# Designing a minibinder for a greasy groove edged with arginines

How does a small protein hold a surface that is oily and positively charged at once? The target is a JAB domain-containing protein, possibly one domain of it. The site offers carbon-rich side chains from two helices and a nearby strand, with arginines set among them. Greasy residues want to be buried away from water; arginines want negative partners or hydrogen bonds. A binder has to serve both. Exposed backbone in the loops offers further hydrogen bonds.

The structures and rankings here are all computed, none measured, so treat every binding effect as a model's prediction rather than a laboratory result.

Target sequence: MDSARALELPGDALPRLARLRRLRKETLVAVLLDHGLRPTRVATIAVGEAAHVAATPREVFCLALRSGALALLIAHNHPSGDPRPSLMDIRVTERLIRAGEILGVEVVDHLIVARHDWYSFRTHGCWPPASTNRM

Starting binder, 73 residues: RRDIALYLFRLFVVRILASVGDYDNVEDLMRNFFNKDFAAASDDDDFDEVYEEFRELFNEKREELKEVFGIDI

Modelled complex:
Amino acid sequence: MDSARALELPGDALPRLARLRRLRKETLVAVLLDHGLRPTRVATIAVGEAAHVAATPREVFCLALRSGALALLIAHNHPSGDPRPSLMDIRVTERLIRAGEILGVEVVDHLIVARHDWYSFRTHGCWPPASTNRM
Amino acid sequence: RRDIALYLFRLFVVRILASVGDYDNVEDLMRNFFNKDFAAASDDDDFDEVYEEFRELFNEKREELKEVFGIDI
């Protein structure tokens, strides 16, 4: 009946990302959240090389705002099996957080999923991520 | 006033993001957007004050809009 529970911990989103773990190409998704932090939709944003380079705020936030989302969680997969963020993953995360601040749509975390492991910037890294690396 | 200006600023950014094409006259674009979406305000001092806050907010965020969204206007 009521399958949408609020995300309280980063790992709460993992069941919604099960298919993402198995994809052969890097795929960036947004988990759209309502004002109670309940997932309403998982949307694919970019696939392949585009997932790193073309993960532009335009595509993410236009979707979020058209859907009435007040918050979102970003996720993508590493087919390599290593869930640790690359420098580009960090830069994309920083950019999306800033875009959310400008547009009033909170980015609550970024999850990287691999076949048998996962990484949360909030849990395993820094949130917001290493903005000091951009100095 | 600033809350309203911020709301309109965010709508303006979203409209630019949804649009295709270049805009060489940003003042006209802002004025046209503001007139279309802010019809409920008084046509006197309140309208002008909100519009000026909207313009100031855009100018304040101009470089960040370019860096974050690629908006170059």
């Amino acid at each position: 009946m009521d399958s949408a529970r609020a995300l309280e911990l980063p790992g709460d989103a993992l069941p919604r990302l099960a298919r993402l773990r198995r994809l052969r190409k890097e795929t960036l998704v947004a988990v759209l959240l309502d004002h109670g932090l309940r997932p309403t939709r998982v949307a694919t944003i970019a696939v392949g090389e585009a997932a790193h380079v073309a993960a532009t705020p335009r595509e993410v936030f236009c979707l979020a705002l058209r859907s009435g989302a007040l918050a979102l969680l970003i996720a993508h997969n590493h087919p390599s099996g290593d869930p640790r963020p690359s420098l580009m993953d960090i830069r994309v995360t920083e950019r999306l957080i800033r875009a959310g601040e400008i547009l009033g749509v909170e980015v609550v975390d970024h999850l990287i999923v691999a076949r048998h492991d996962w990484y949360s910037f909030r849990t395993h890294g820094c949130w917001p991520p290493a903005s000091t690396n951009r100095m | 006033r600033r809350d309203i200006a911020l709301y309109l600023f965010r709508l303006f950014v979203v409209r630019i993001l949804a649009s295709v094409g270049d805009y060489d006259n940003v003042e006209d674009l802002m004025r046209n957007f503001f007139n279309k979406d802010f019809a409920a305000a008084s046509d006197d001092d309140d309208f002008d004050e909100v519009y000026e806050e909207f313009r100031e907010l855009f100018n304040e965020k101009r470089e960040e809009l370019k860096e974050v969204f690629g908006i170059d206007i």

The starting binder meets the site with its first and third helices. Each round tests replacements on the incumbent, the best design so far.

## 1. L17I/F69E

Problem: Position 17 lies on the binder's helix 1 and position 69 on its helix 3. What happens when Leu17 becomes Ile and Phe69 becomes Glu?

Solution: The pair ranks lower, and the incumbent stays. In the incumbent, binder Leu17 packs on target Arg58 and makes a backbone hydrogen bond to it, while binder Phe69 sits against target Pro57, Ala99, Ile102 and Leu103. The model no longer places the variant with confidence. A likely reason is the charge that Glu69 brings to a greasy patch, though the two replacements are not separated.

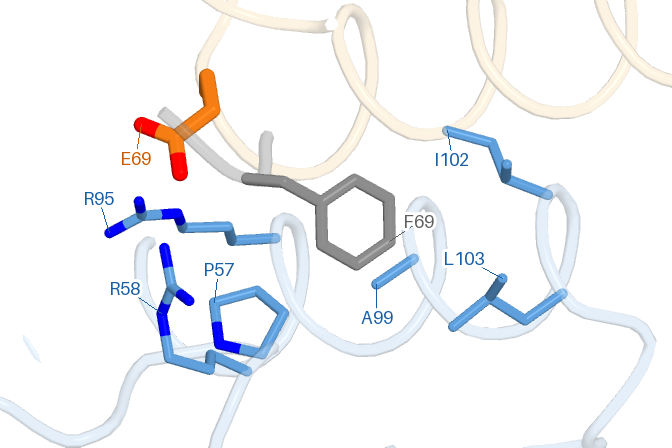
Close-up of F69E laid onto the earlier design's pose, with the old side chain gray, the new one orange and target residues, including Pro57, Ala99, Ile102 and Leu103, blue. In every panel, a dashed line is a polar contact in that particular model; the text counts only contacts that most of the models share.

## 2. L17F/I71L

Problem: Leu17 on helix 1 becomes Phe, and Ile71, in the loop after helix 3, becomes Leu. How does the pair fare?

Solution: It ranks higher and becomes the incumbent. Binder Phe17 keeps Arg58 and adds target Phe61, Cys62 and Leu103; binder Leu71 now reaches Arg58, where Ile71 had no steady contact. The larger aromatic ring probably covers more greasy surface, but the round cannot divide the credit between the two.

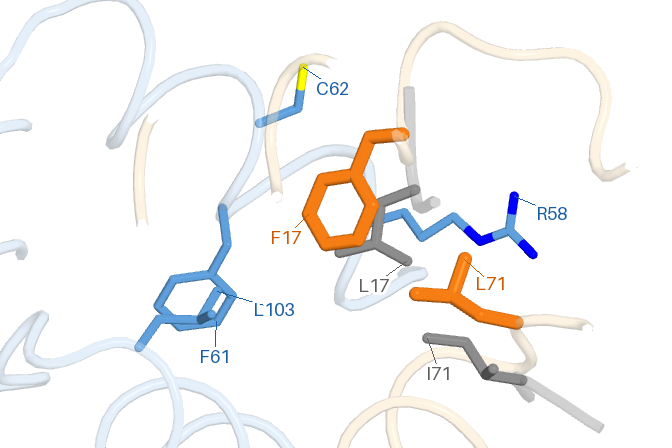
Close-up of L17F and I71L beside target Arg58, Phe61, Cys62 and Leu103.

## 3. F69T

Problem: Phe69 on helix 3 is replaced alone, by the small, partly polar Thr. Can the site accept it?

Solution: F69T ranks far lower, so the incumbent is kept. Binder Phe69 touches target Pro57, Arg58, Phe61, Ala99, Ile102 and Leu103, and its backbone hydrogen-bonds to Arg58. With Thr, the predicted complex loses its confident placement. Thr probably has too little greasy bulk to fill the space, and here no second replacement clouds the comparison.

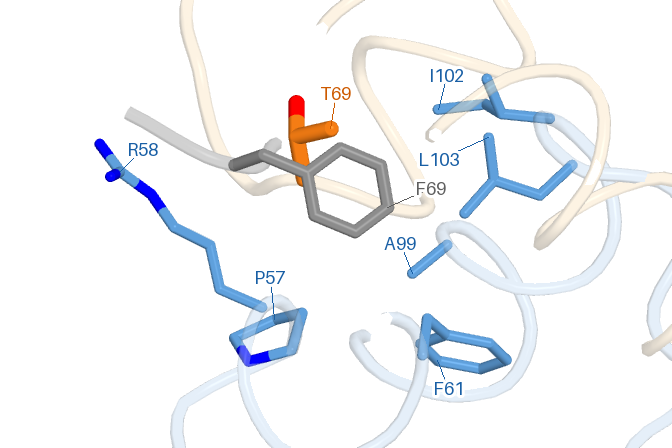
Close-up of F69T laid onto the earlier design's pose, near target Pro57, Arg58, Phe61, Ala99, Ile102 and Leu103.

## 4. L65F/E67Q

Problem: On helix 3, the binder's Leu65 becomes Phe and its Glu67 becomes Gln. Does this suit the target?

Solution: Far lower is where this pair ranks; the incumbent is unchanged. The binder's Leu65 packs on target Ile102, and Glu67 forms a salt bridge with target Arg98. The variant has no reliable pose. Gln carries no charge and cannot keep that salt bridge, which may contribute, but the effect of Phe65 is not isolated.

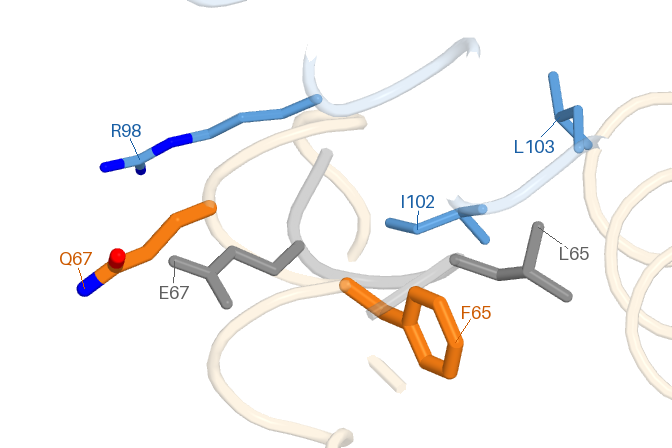
Close-up of L65F and E67Q near target Arg98, Ile102 and Leu103.

## 5. V14L

Problem: Val14 on helix 1 becomes Leu, one carbon longer. Is the extra length useful?

Solution: Yes: V14L ranks higher and is carried forward. The binder's Val14 packs on target Leu65 and Arg66; Leu14 keeps both and adds Cys62. That gain comes despite lost contacts elsewhere, from binder Phe17 to target Leu103 and from binder Leu71 to Arg58. The longer greasy side chain probably fills this spot better.

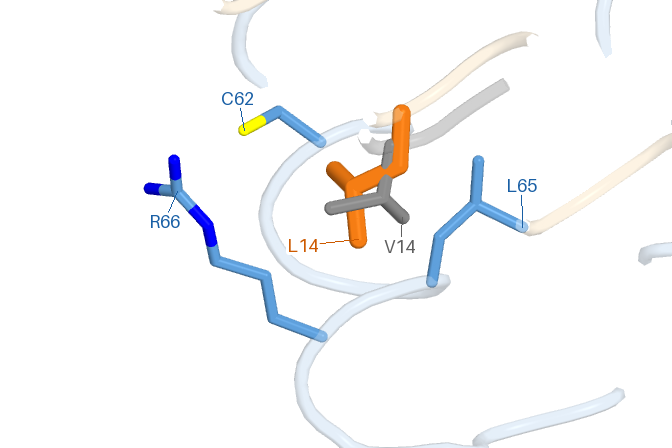
Close-up of V14L against target Cys62, Leu65 and Arg66.

## 6. F17W/L65V

Problem: Phe17 on helix 1 grows to Trp while the binder's Leu65 on helix 3 shrinks to Val. Does the exchange help?

Solution: This variant ranks lower, leaving the incumbent in place. Trp17 gives up target Cys62 but gains Pro57, Leu103 and a backbone hydrogen bond to Arg58; Val65 still packs on Ile102. Around them, binder Phe9 loses Leu103, and Arg10 trades target Leu65 for Leu103. The contacts do not explain the result: more of them at position 17 does not mean a better rank.

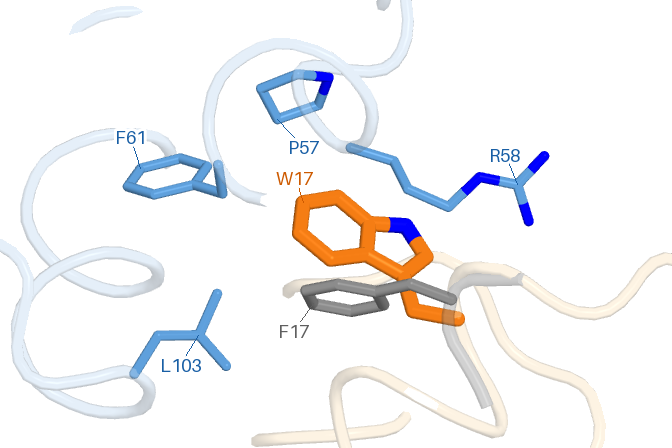
Close-up of F17W, with the old binder laid onto the new pose, near target Pro57, Arg58, Phe61 and Leu103.

## 7. V13H/K61L/F69L

Problem: Val13 on helix 1 becomes His, and on helix 3 Lys61 and Phe69 both become Leu. What follows?

Solution: The triple ranks far lower and is set aside. Binder Val13 packs on target Leu103, Lys61 on Ile102, and Phe69 on Pro57, Arg58, Phe61, Ala99 and Leu103. None of these contacts can be read with confidence in the variant. Leu69 is greasy but lacks an aromatic ring, a possible factor among three changes that remain tangled.

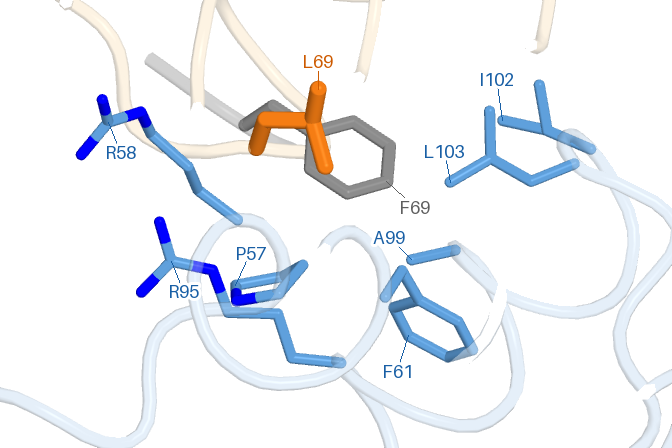
Close-up of F69L near target residues including Pro57, Arg58, Phe61, Ala99 and Leu103.

## 8. V68D/F69W

Problem: Two neighbors on helix 3 change: Val68 to Asp and Phe69 to Trp. Will the site take them?

Solution: The model ranks them far lower, and the incumbent holds. Binder Val68 packs on target Ala99 and Ile102 and gives a backbone hydrogen bond to Arg95, beside Phe69 in its greasy pocket. The variant settles into no dependable pose. Asp68 puts a charge against greasy residues, a plausible cause, though Trp69 may share the blame.

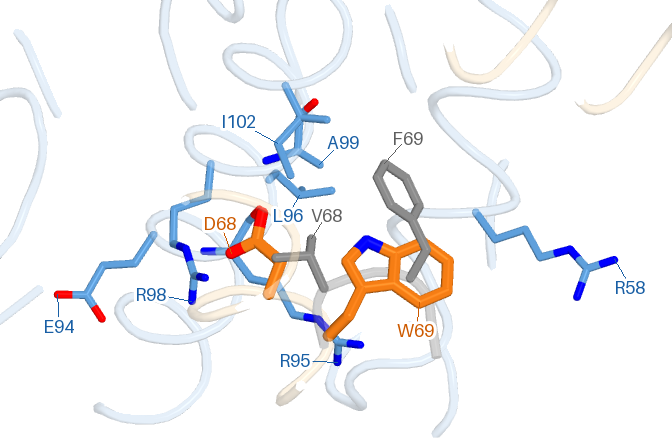
Close-up of V68D and F69W laid onto the earlier design's pose, near target residues including Arg58, Arg95, Ala99 and Ile102.

## 9. E67L

Problem: Glu67 on helix 3 becomes Leu, with nothing else altered. Is grease as good as charge here?

Solution: No; E67L ranks far lower, and the incumbent remains. In this incumbent, binder Glu67 makes only a marginal contact with target Arg95, yet the variant loses its confident placement. Removing a negative charge near arginines is the likely problem, although so slight a contact does not account for the size of the drop.

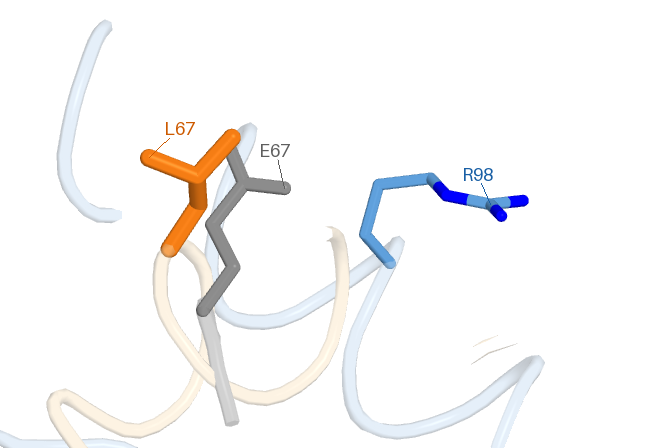
Close-up of E67L near target Arg98.

## 10. E67Q/F69S/L71M

Problem: Glu67 becomes Gln and Phe69 becomes Ser on helix 3, while Leu71 in the following loop becomes Met. How does the set rank?

Solution: Far lower, with no change of incumbent. Binder Phe69 supplies the broad contact, from target Pro57 to Leu103; Glu67 and Leu71 only graze Arg95 and Arg58. No trustworthy pose emerges. Small, polar Ser69 probably leaves greasy surface uncovered, but the three replacements cannot be told apart.

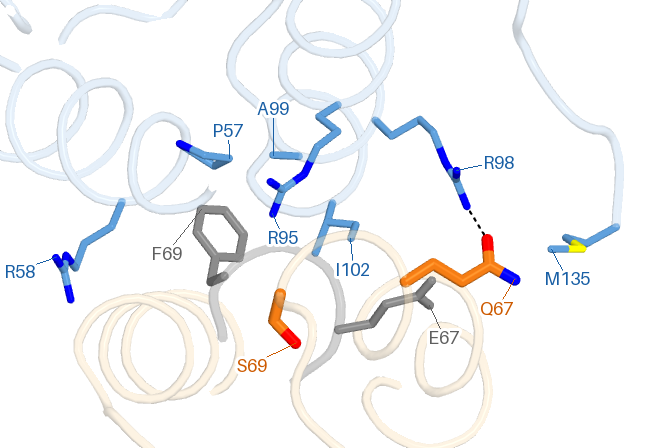
Close-up of E67Q and F69S near target residues including Pro57, Arg58, Arg95, Arg98, Ala99 and Ile102.

## 11. E64F

Problem: Glu64 on helix 3 becomes Phe, alone. It neighbors target Ile102, so might an aromatic ring do well?

Solution: E64F ranks far lower and is not kept. Binder Glu64 packs on Ile102 in the incumbent, but the Phe variant cannot be placed confidently. Losing a negative charge close to target Arg98 is the probable cost, even with a greasy neighbor at hand.

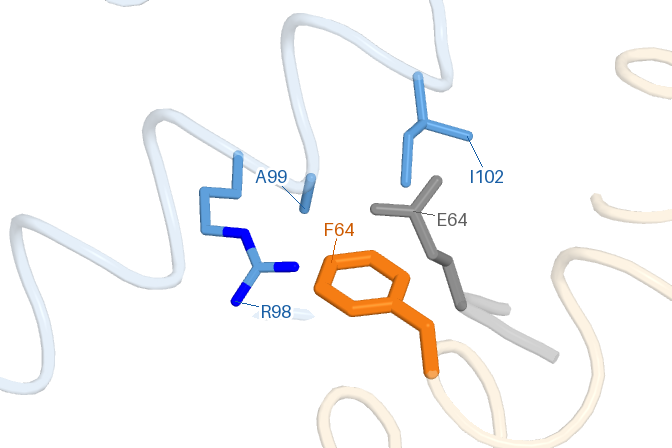
Close-up of E64F near target Arg98, Ala99 and Ile102.

## 12. R10N/E67Q

Problem: Arg10 on helix 1 becomes the shorter Asn, and Glu67 on helix 3 becomes Gln. Can both be absorbed?

Solution: The pair ranks far lower; the incumbent continues. Binder Arg10 packs on target Leu65, and its side chain hydrogen-bonds to the backbone of Leu103 and Gly104. Confidence in the pose disappears with the variant. Asn is polar but perhaps too short to do the same work, while the loss of charge at 67 confounds the test.

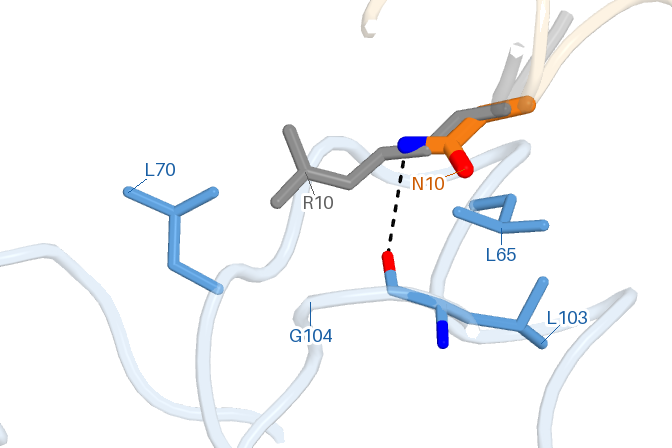
Close-up of R10N near target Leu65, Leu70, Leu103 and Gly104.

## 13. A18E

Problem: Ala18 on helix 1 has no steady contact with the target. What does Glu do there?

Solution: A18E ranks higher and becomes the incumbent. Glu18 forms a salt bridge with target Arg66, a natural match of opposite charges. Nearby, binder Val13 and Phe17 gain contact with target Leu65, and Leu71 returns to Arg58. As the only replacement, Glu18 earns the predicted gain.

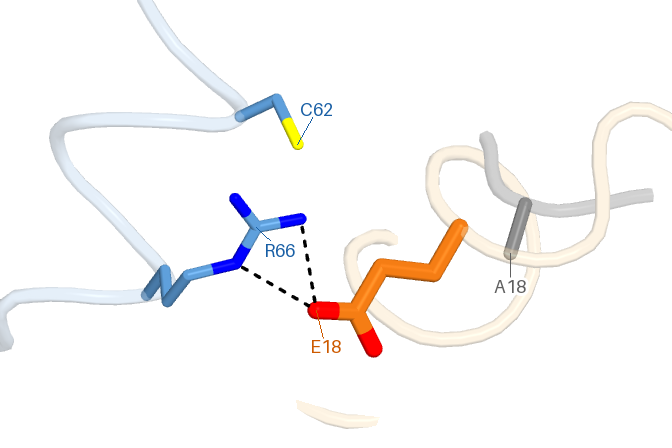
Close-up of A18E near target Cys62 and Arg66.

## 14. F9Y/R10Q/I16L

Problem: Three helix 1 residues change: Phe9 to Tyr, Arg10 to Gln and Ile16 to Leu. Do they work together?

Solution: Together they rank higher, and all three go forward. Tyr9 gives up packing on target Ile102 for a side-chain hydrogen bond to its backbone, and keeps Leu103. Gln10 still packs on target Leu65 and bonds to the backbone of Leu103, now also of Gly104. Position 16 stays marginal. Some contacts fade, including binder Leu71 with Arg58. Added polar bonding may explain the gain, but no single replacement can claim it.

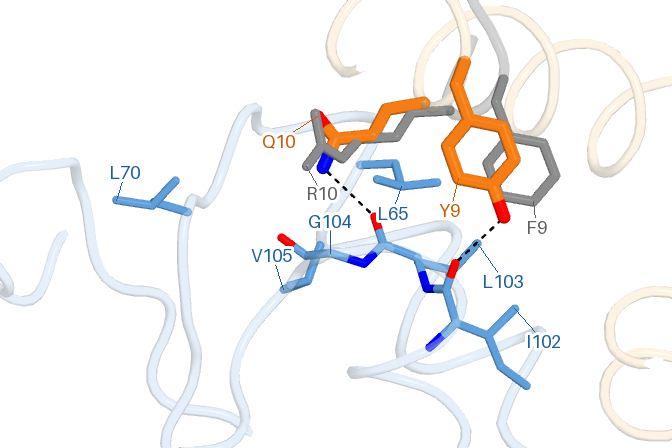
Close-up of F9Y and R10Q near target residues including Leu65, Ile102, Leu103 and Gly104.

## 15. Q10F/K61Y

Problem: Gln10 on helix 1 becomes Phe, and Lys61 on helix 3 becomes Tyr. Do two aromatics improve the fit?

Solution: They rank far lower, and the incumbent survives. Binder Gln10 combines packing on target Leu65 with side-chain hydrogen bonds to the Leu103 and Gly104 backbone; Lys61 packs on Ile102. The variant's pose is not reliable. Phe10 cannot make those hydrogen bonds, a likely handicap, with Tyr61's part unknown.

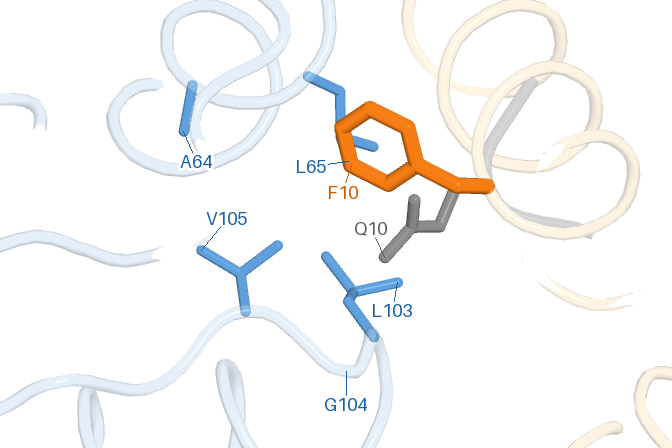
Close-up of Q10F laid onto the earlier design's pose, near target residues including Leu65, Leu103 and Gly104.

## 16. E64S/F69R

Problem: On helix 3, Glu64 becomes Ser and Phe69 becomes Arg. What does the site make of this?

Solution: The double replacement ranks far lower and is dropped. Binder Glu64 holds a salt bridge with target Arg98 and packs on Ile102; Phe69 fills its greasy pocket. Neither role is confidently predicted to survive. Ser has no charge to pair with Arg98, and Arg69 adds positive charge beside target Arg58, so either may hurt.

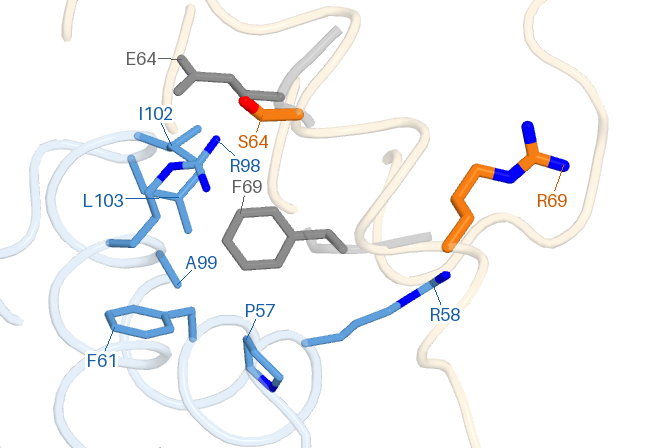
Close-up of E64S and F69R laid onto the earlier design's pose, near target residues including Pro57, Arg58, Arg98 and Ile102.

## 17. Q10L/F17D/L65V

Problem: Helix 1 takes Leu for Gln10 and Asp for Phe17, while helix 3 takes Val for the binder's Leu65. Is the balance still right?

Solution: The triple ranks far lower, so the incumbent stands. Binder Phe17 packs on target Arg58, Phe61, Cys62, Leu65 and Leu103, with a backbone hydrogen bond to Arg58. The variant has no settled pose. Asp17 is small and charged among mostly greasy neighbors, a probable fault, but the other two replacements cloud the verdict.

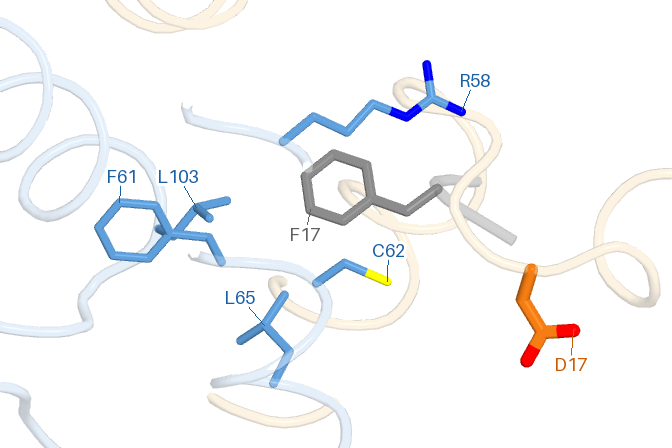
Close-up of F17D laid onto the earlier design's pose, near target Arg58, Phe61, Cys62, Leu65 and Leu103.

## 18. D3S/D43P

Problem: Asp3 and Asp43 lie in binder loops, away from the target. Can replacing them with Ser and Pro matter?

Solution: The pair ranks higher and becomes the incumbent. Neither position has a steady target contact before or after; the one noted gain is binder Arg2 packing on target Leu70. The contacts do not establish why the rank improves, or which replacement is responsible.

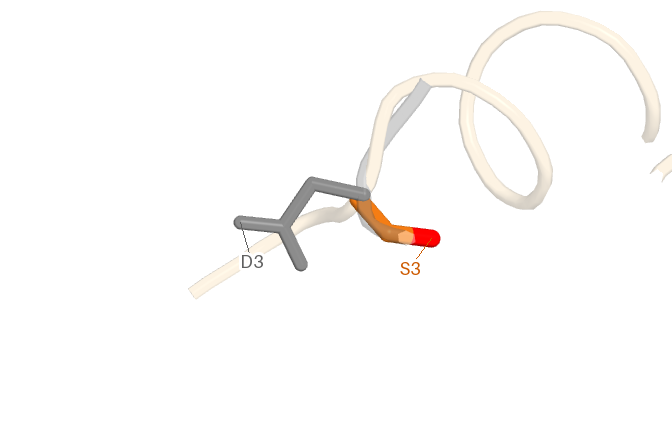
Close-up of D3S, with no target residue close enough to be drawn.

## The best design

The incumbent after D3S/D43P is the best overall, and it ranks far higher than the starting binder.

Final binder sequence: RRSIALYLYQLFVLRLFESVGDYDNVEDLMRNFFNKDFAAASPDDDFDEVYEEFRELFNEKREELKEVFGLDI

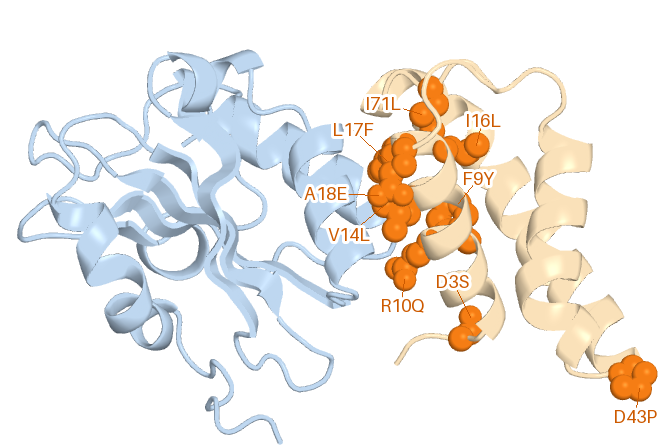
The whole final complex, with the target pale blue, the binder pale orange and the side chains that differ from the start shown as orange spheres.

## What does this target want from a binder?

The predictions favor a greasy core with charged and polar partners around it. Phe69 is the clearest anchor: Thr alone ranks far lower, and Glu, Leu, Trp, Ser and Arg all fail in combinations. Phe also looks best at 17, though its rivals there were never tested alone. Leu14 is favored over Val in a clean comparison.

For the arginines, keep Glu at 18, 64 and 67. Glu18 helps by itself, while E64F and E67L each hurt by themselves. Position 10 appears to want a polar side chain with reach, such as Gln, and Tyr9 fits alongside it; both lessons come from combined replacements. Keeping Val68 and the binder's Leu65 is prudent rather than proven.

Avoid charge or small polar groups in the pocket of Phe69, and avoid trading the acids that face arginines for grease. Above all, do not judge a replacement by its number of contacts: F17W/L65V gains some and still ranks lower.